Engineer: The target is a putative quinol monooxygenase from Plasticicumulans sp.: MLTVIARIEARPEFAACLKQAMLALLAPTRAEPGCLAYELLESSDDPALIFFHERWADRDALEAHWQSAHLLAYRDATKGWIDRRELTVLRPVEP

The starting nanobody, numbered sequentially along its chain, is: QVQLVESGGGSVQAGGSLRLSCVASGDTLSGYIMGWFRQAPGKEREGVAALDVSEGKTYYADSVKGRFTVSLDNAKNTVYLQMNSLKPEDTALYYCAAFRFLITDGLYILTGNYWGQGTQVTVSA

Computed backbone of the complex, before any changes:
């Protein structure tokens, strides 16, 4: 099982339209094989600081997601509205 | 399927004005976000302005706020970018884009992502 945290710093003047495109990503992503959770979150202090918090069954499912038509369309639509993106792929710490 | 054709680019001296047009065909623009983007040589494409057609809301990059205005003529299915007080830094290839959203049962779905071929704007000092 993999956890993904995607940290997105929106250009503040485009944050509202960016979030519309981010909302449109939720339903098709949650329907993907191996998507266990997919949440869109924003900082309570900064509405231009936005996160995806994701859980994926395995690396194959995550890599299929990265090649999905809905994700690629989203990235193409939104790349001009984002200042910075940072993606971290995580696994549970085992005792 | 939507086709977008930009026009109105050209060369102008700093302080001048240009009006870009983006004629859309193949669909009405209800449910679209219309965007203007630009790309200068060696730089990434950046958003310049956007119009949420359904809500009538406009968005502008800070670098163009107060100088550029996006608008829609529904009768002509045309989006405009009025560019005033142009600076050499505004020199770029300008693209019109259309992003179609459907809202069903409270869910947002991006169903279309369309781009024009671009129109060149050159601002000389």
């Amino acid at each position: 099982m993999l956890t993904v945290i995607a940290r997105i710093e929106a250009r503040p003047e485009f944050a509202a339209c960016l979030k519309q495109a981010m909302l449109a990503l939720l339903a098709p992503t949650r329907a993907e094989p191996g998507c266990l959770a997919y949440e869109l979150l924003e900082s309570s202090d900064d509405p231009a600081l936005i996160f995806f918090h994701e859980r994926w069954a395995d690396r194959d499912a995550l890599e299929a997601h990265w090649q999905s038509a809905h994700l690629l369309a989203y990235r193409d639509a939104t790349k001009g509205w984002i200042d910075r993106r940072e993606l971290t792929v995580l696994r549970p710490v085992e005792p | 399927q939507v086709q977008l054709v930009e026009s109105g680019g050209g060369s102008v001296q700093a302080g001048g004005s240009l009006r870009l047009s983006c004629v859309a065909s193949g669909d009405t623009l209800s449910g679209y976000i219309m965007g203007w983007f630009r790309q200068a040589p060696g730089k990434e494409r950046e958003g310049v302005a956007a119009l949420d057609v359904s809500e009538g809301k406009t968005y502008y990059a800070d670098s163009v706020k107060g100088r550029f205005t996006v608008s829609l003529d529904n009768a002509k299915n045309t989006v405009y970018l009025q560019m005033n007080s142009l600076k050499p830094e505004d020199t770029a290839l300008y693209y019109c884009a259309a992003f179609r959203f459907l809202i069903t049962d409270g869910l947002y779905i991006l169903t279309g992502n369309y781009w024009g071929q671009g129109t060149q704007v050159t601002v000389s000092a």

Analyst: All structures and binding effects discussed here are predictions, not measurements.

Engineer: The first mutant changes binder Asp52 to Asn in CDR2 and Leu110 to Val in CDR3. Asp52 grazes target Gln20, and Leu110 rests on target Ala73. What happens?

Analyst: The modelled interface deteriorates sharply, leaving no reliable binding pose. Valine may be too short to reach Ala73, but either mutation could be responsible. The starting design remains our reference, the best design so far.

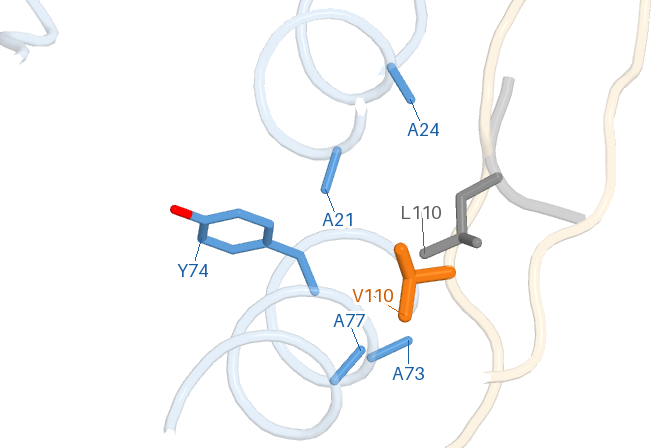
Binder Leu110 to Val near target Ala24, Ala73 and Tyr74, with the old side chain gray, the new one orange and target residues blue. In every panel, a dashed line is a polar contact in that particular model; the description keeps to bonds found in a majority of the models.

Engineer: What about Asn113 to Lys in CDR3? The asparagine hydrogen-bonds to target Asp76 and the backbone of Ala73.

Analyst: This mutant is predicted to bind far more weakly and cannot be placed with confidence. A positive charge near Asp76 looks attractive, but the long lysine probably fits poorly against this helix.

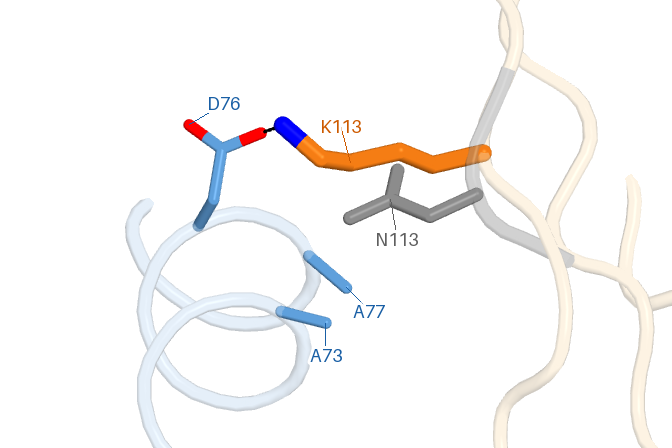
Binder Asn113 to Lys beside target Ala73, Asp76 and Ala77.

Engineer: In CDR2, Tyr59 lies against target Phe14, Ala16 and Cys17. How does Tyr59 to Asn fare?

Analyst: Predicted binding is much weaker, with no dependable pose. A small polar amide likely cannot replace a ring covering that nonpolar patch.

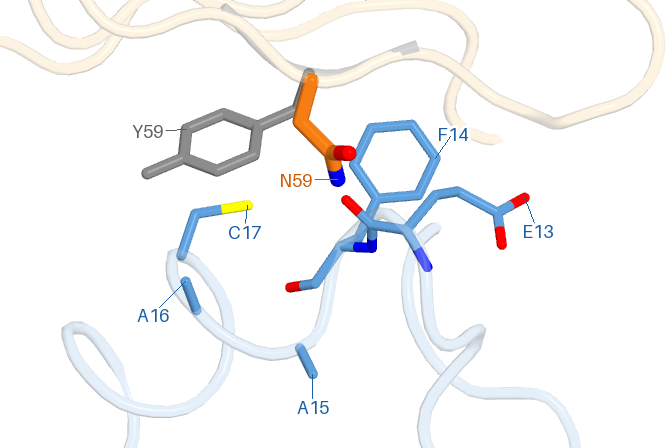
Binder Tyr59 to Asn, overlaid on the reference pose, near target Phe14, Ala16 and Cys17.

Engineer: And Ile109 to Pro? That CDR3 residue only brushes target Ala24.

Analyst: The modelled interface deteriorates greatly, and no convincing complex forms. So light a contact doesn't explain that. Proline restricts the backbone and may distort the loop that positions the neighbouring residues.

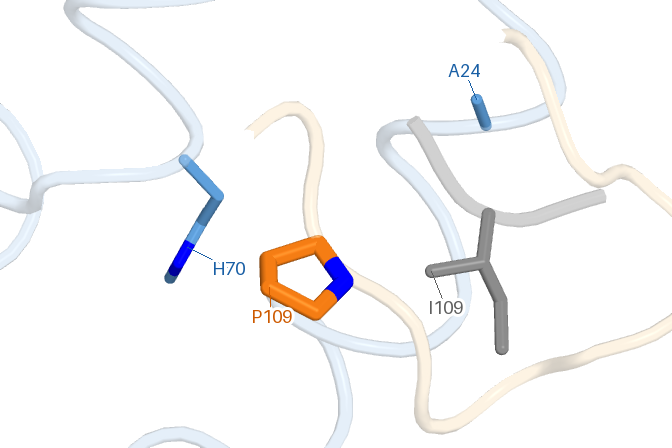
Binder Ile109 to Pro, overlaid on the reference pose, with target Ala24 and His70.

Engineer: Suppose binder Asp52 to Arg comes with Phe101 to Met. Asp52 skims target Gln20, while Phe101 in CDR3 covers Gln20, Ala21 and Ala24.

Analyst: The pair is predicted to bind much more weakly, without a trustworthy pose. Losing a flat ring against the helix could hurt, as could adding a bulky charge, and the two effects can't be separated.

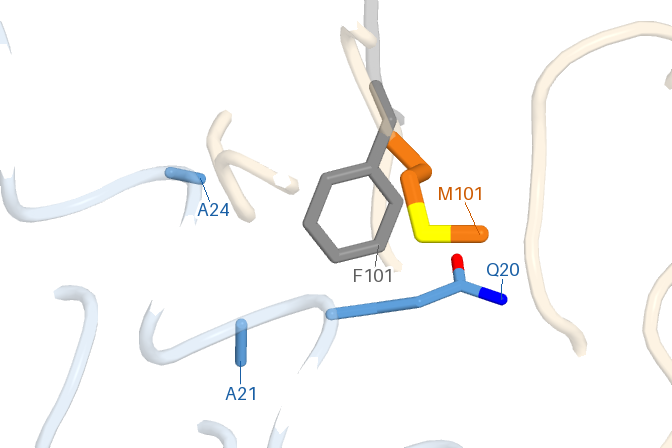
Binder Phe101 to Met, overlaid on the reference pose, by target Gln20, Ala21 and Ala24.

Engineer: Binder Tyr59 to Trp puts a different aromatic where tyrosine meets target Phe14, Ala16 and Cys17. What is the result?

Analyst: The modelled interface deteriorates severely, and the binder's placement becomes uncertain. Being aromatic seems insufficient here, perhaps because the site favors tyrosine's particular shape.

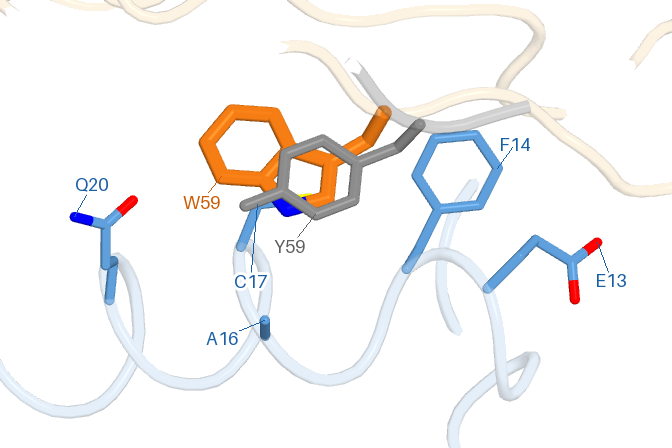
Binder Tyr59 to Trp with target Phe14, Ala16, Cys17 and Gln20.

Engineer: Leu107 in CDR3 sits against target Ala27. What does Leu107 to Asp do?

Analyst: The modelled interface improves, and this mutant becomes the reference. Asp107 still contacts Ala27, while binder Tyr108 gains a hydrogen bond to target Gln20 and binder Ile109 settles against target Pro28. The aspartate forms no salt bridge with the target, so the benefit may come from a subtly reseated loop.

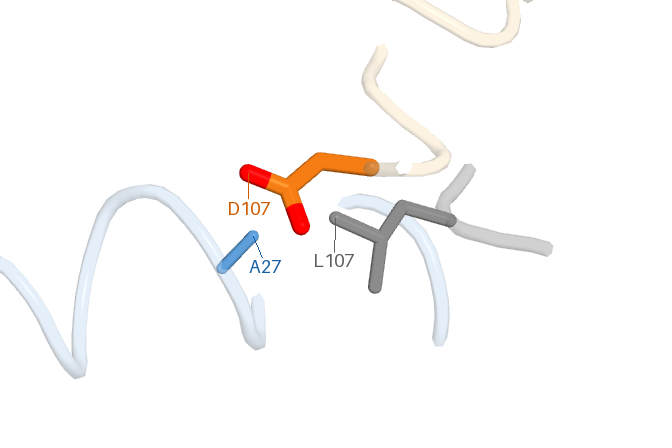
Binder Leu107 to Asp next to target Ala27.

Engineer: With Asp107 in place, how about binder Tyr59 to Arg? The tyrosine still covers target Phe14, Ala16 and Cys17.

Analyst: Binding is expected to be far weaker, and no clear pose emerges. Target Glu13 is nearby, but any attraction to it apparently cannot make up for the lost ring.

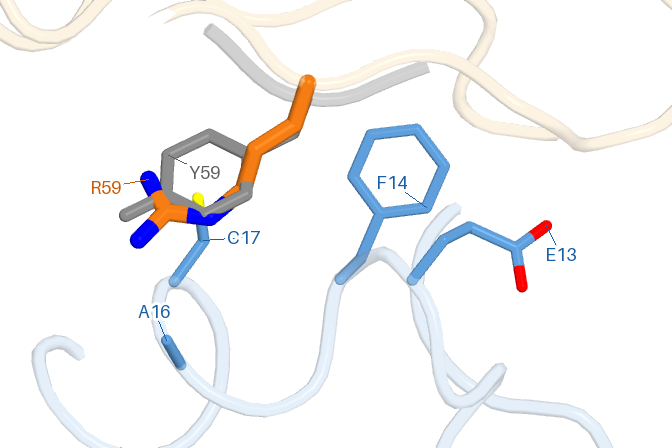
Binder Tyr59 to Arg near target Glu13, Phe14, Ala16 and Cys17.

Engineer: Take Phe99 to Met with Asn113 to Gly, both in CDR3. Phe99 presses on target Ala77 and Trp81, and Asn113 hydrogen-bonds to the backbone of target Ala73.

Analyst: Together they make the modelled interface deteriorate badly, with no credible docking. Methionine gives up aromatic packing, and glycine removes a side chain while loosening the backbone. Either might account for the loss.

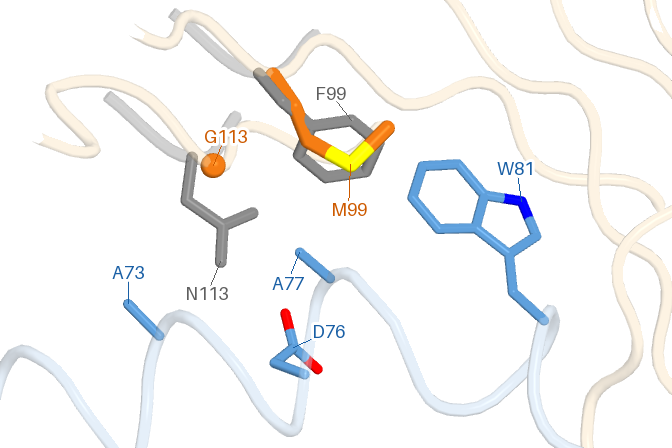
Binder Phe99 to Met and Asn113 to Gly facing target Ala73, Asp76, Ala77 and Trp81.

Engineer: What of binder Tyr59 to Leu, a purely nonpolar side chain for the contact with target Phe14, Ala16 and Cys17?

Analyst: It is predicted to bind much more weakly and lacks a reliable pose. Hydrophobicity alone doesn't seem enough, plausibly because leucine has neither tyrosine's reach nor its flat face.

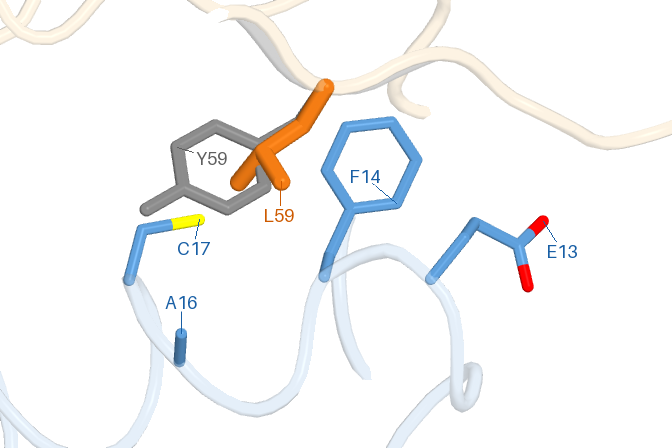
Binder Tyr59 to Leu beside target Phe14, Ala16 and Cys17.

Engineer: Binder Tyr59 to Trp comes up again, now alongside Asp107, with the tyrosine on those same three target residues. How does it go here?

Analyst: Again the modelled interface deteriorates steeply, with no settled placement. Since asparagine, arginine, leucine and tryptophan all lose, the patch likely depends on tyrosine's size and shape together.

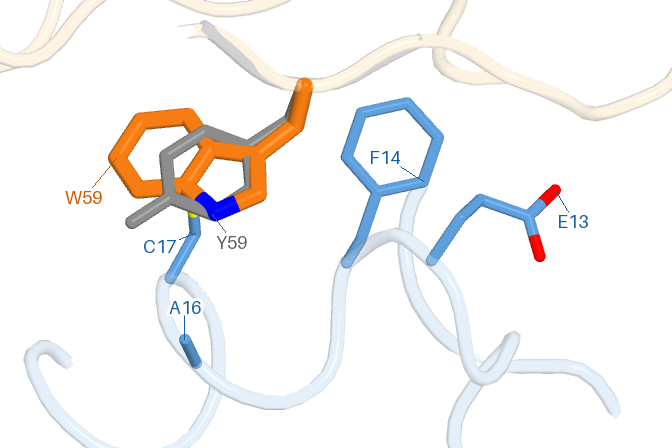
Binder Tyr59 to Trp, overlaid on the reference pose, near target Phe14, Ala16 and Cys17.

Engineer: Next, binder Asp52 to Met is paired with Tyr108 to Val. In the reference both hydrogen-bond to target Gln20, and Tyr108 also leans on target Leu23 and Ala24.

Analyst: This mutant is predicted to bind more tightly, so both mutations join Asp107 in the reference. Met52 lies against target Ala16 and Cys17, and Val108 keeps the contacts with Leu23 and Ala24. Both hydrogen bonds to Gln20 disappear, as does binder Ile109's contact with target Pro28. Added nonpolar packing may outweigh those losses, though neither mutation can take the credit alone.

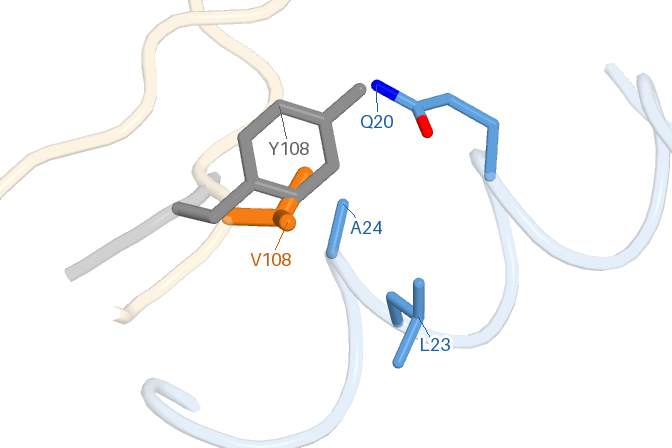
Binder Tyr108 to Val with target Gln20, Leu23 and Ala24.

Engineer: Binder Leu110 now makes only glancing contact with target Ala24. What follows from Leu110 to Ile?

Analyst: The modelled interface deteriorates markedly. Ile110 does sit against Ala24, but binder Ile33 in CDR1 loses its contact with target Cys17. Binder Arg45 also moves away from the like charge of target Lys79, which ought to help. Branching next to the backbone may shift how the whole binder sits, though the contacts hardly explain so large a loss.

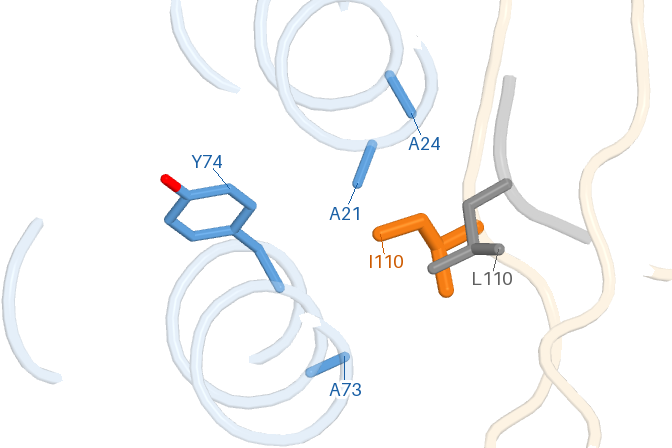
Binder Leu110 to Ile among target Ala21, Ala24, Ala73 and Tyr74.

Engineer: And binder Asn113 to Val, where the asparagine still hydrogen-bonds to the backbone of target Ala73?

Analyst: Predicted binding is tighter, and Val113 is carried into the reference. It nestles against target Ala73 and Ala77. In the binder framework, Trp115 gains packing against target Asp76, while Arg45 loses a hydrogen bond to that residue's backbone. A compact nonpolar side chain probably suits the two alanines, whereas lysine is long and charged and glycine offers nothing to pack.

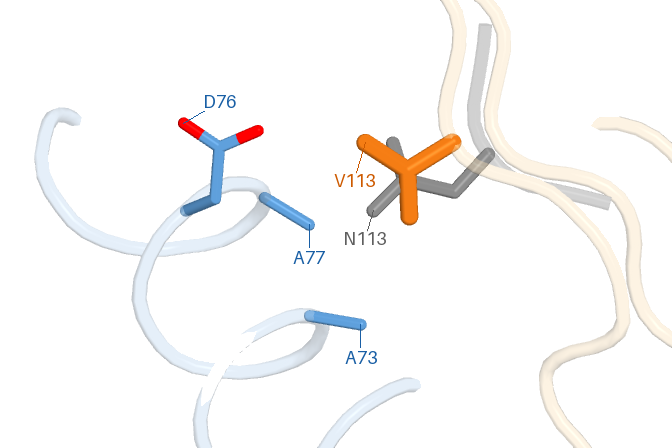
Binder Asn113 to Val beside target Ala73, Asp76 and Ala77.

Engineer: How about binder Phe99 to Trp with Leu110 to Tyr? Phe99 contacts target Ala77 and Trp81, and Leu110 is back against target Ala73.

Analyst: The mutant is predicted to bind far more weakly, with no well-defined pose. The larger rings may crowd the target helix, but their separate effects are unknown.

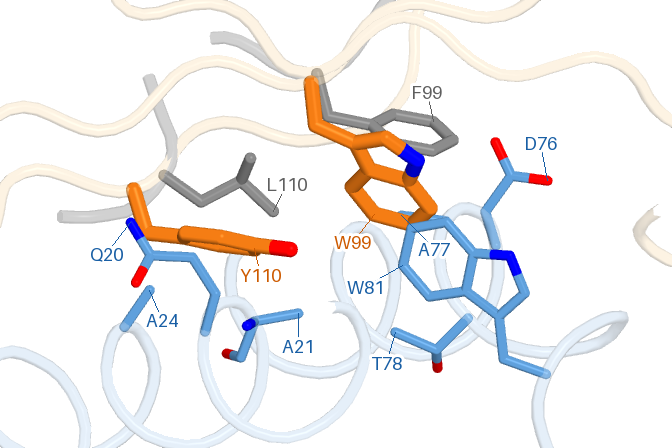
Binder Phe99 to Trp and Leu110 to Tyr, overlaid on the reference pose, near target Ala21, Ala24, Ala77 and Trp81.

Engineer: Consider binder Phe99 to Ser with Asp107 to Arg. Phe99 meets target Ala77 and Trp81, and Asp107 touches target Ala27.

Analyst: Here the modelled interface deteriorates heavily. Ser99 scarcely reaches Ala77 and loses Trp81, while Arg107 makes no lasting target contact. A gap where the ring was is a plausible cause, although the arginine may contribute.

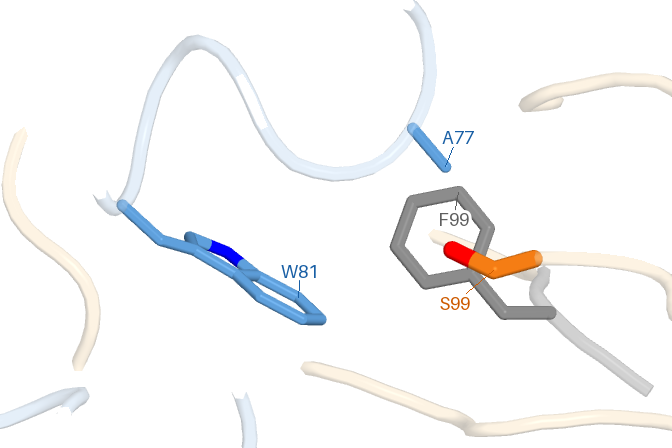
Binder Phe99 to Ser facing target Ala77 and Trp81.

Engineer: Which design comes out best overall?

Analyst: The one carrying Asp52 to Met, Leu107 to Asp, Tyr108 to Val and Asn113 to Val. It is predicted to bind far more tightly than the start, with a confidently modelled interface: QVQLVESGGGSVQAGGSLRLSCVASGDTLSGYIMGWFRQAPGKEREGVAALMVSEGKTYYADSVKGRFTVSLDNAKNTVYLQMNSLKPEDTALYYCAAFRFLITDGDVILTGVYWGQGTQVTVSA

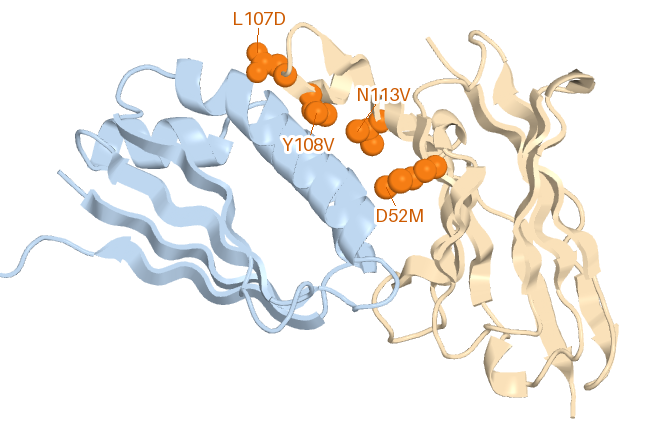
The whole final complex, with the target pale blue, the binder pale orange and side chains that differ from the start as orange spheres.

Engineer: So what does this target want from a binder?

Analyst: The predictions favor closely fitted nonpolar side chains against its alanine-rich helices. Binder aromatics appear to carry the interface: Tyr59 on target Phe14, Ala16 and Cys17, Phe99 on Ala77 and Trp81, and Phe101 on Gln20, Ala21 and Ala24. The case is firmest for Tyr59, since the two phenylalanines change only in paired mutations.

Around them, the models favor a small Val113 on target Ala73 and Ala77, leucine at binder position 110, and Asp107 by target Ala27. They also favor nonpolar Met52 and Val108 as a pair, even at the cost of hydrogen bonds to target Gln20. Binder Ile33 and Phe37 on target Trp81, Trp115 on target Asp76 and a salt bridge from Glu46 to target Arg11 add contacts that no mutant tests.

The predictions argue against replacing binder Tyr59, and against proline at 109, isoleucine at 110 or lysine at 113. Less certainly, they also discourage shrinking or enlarging Phe99.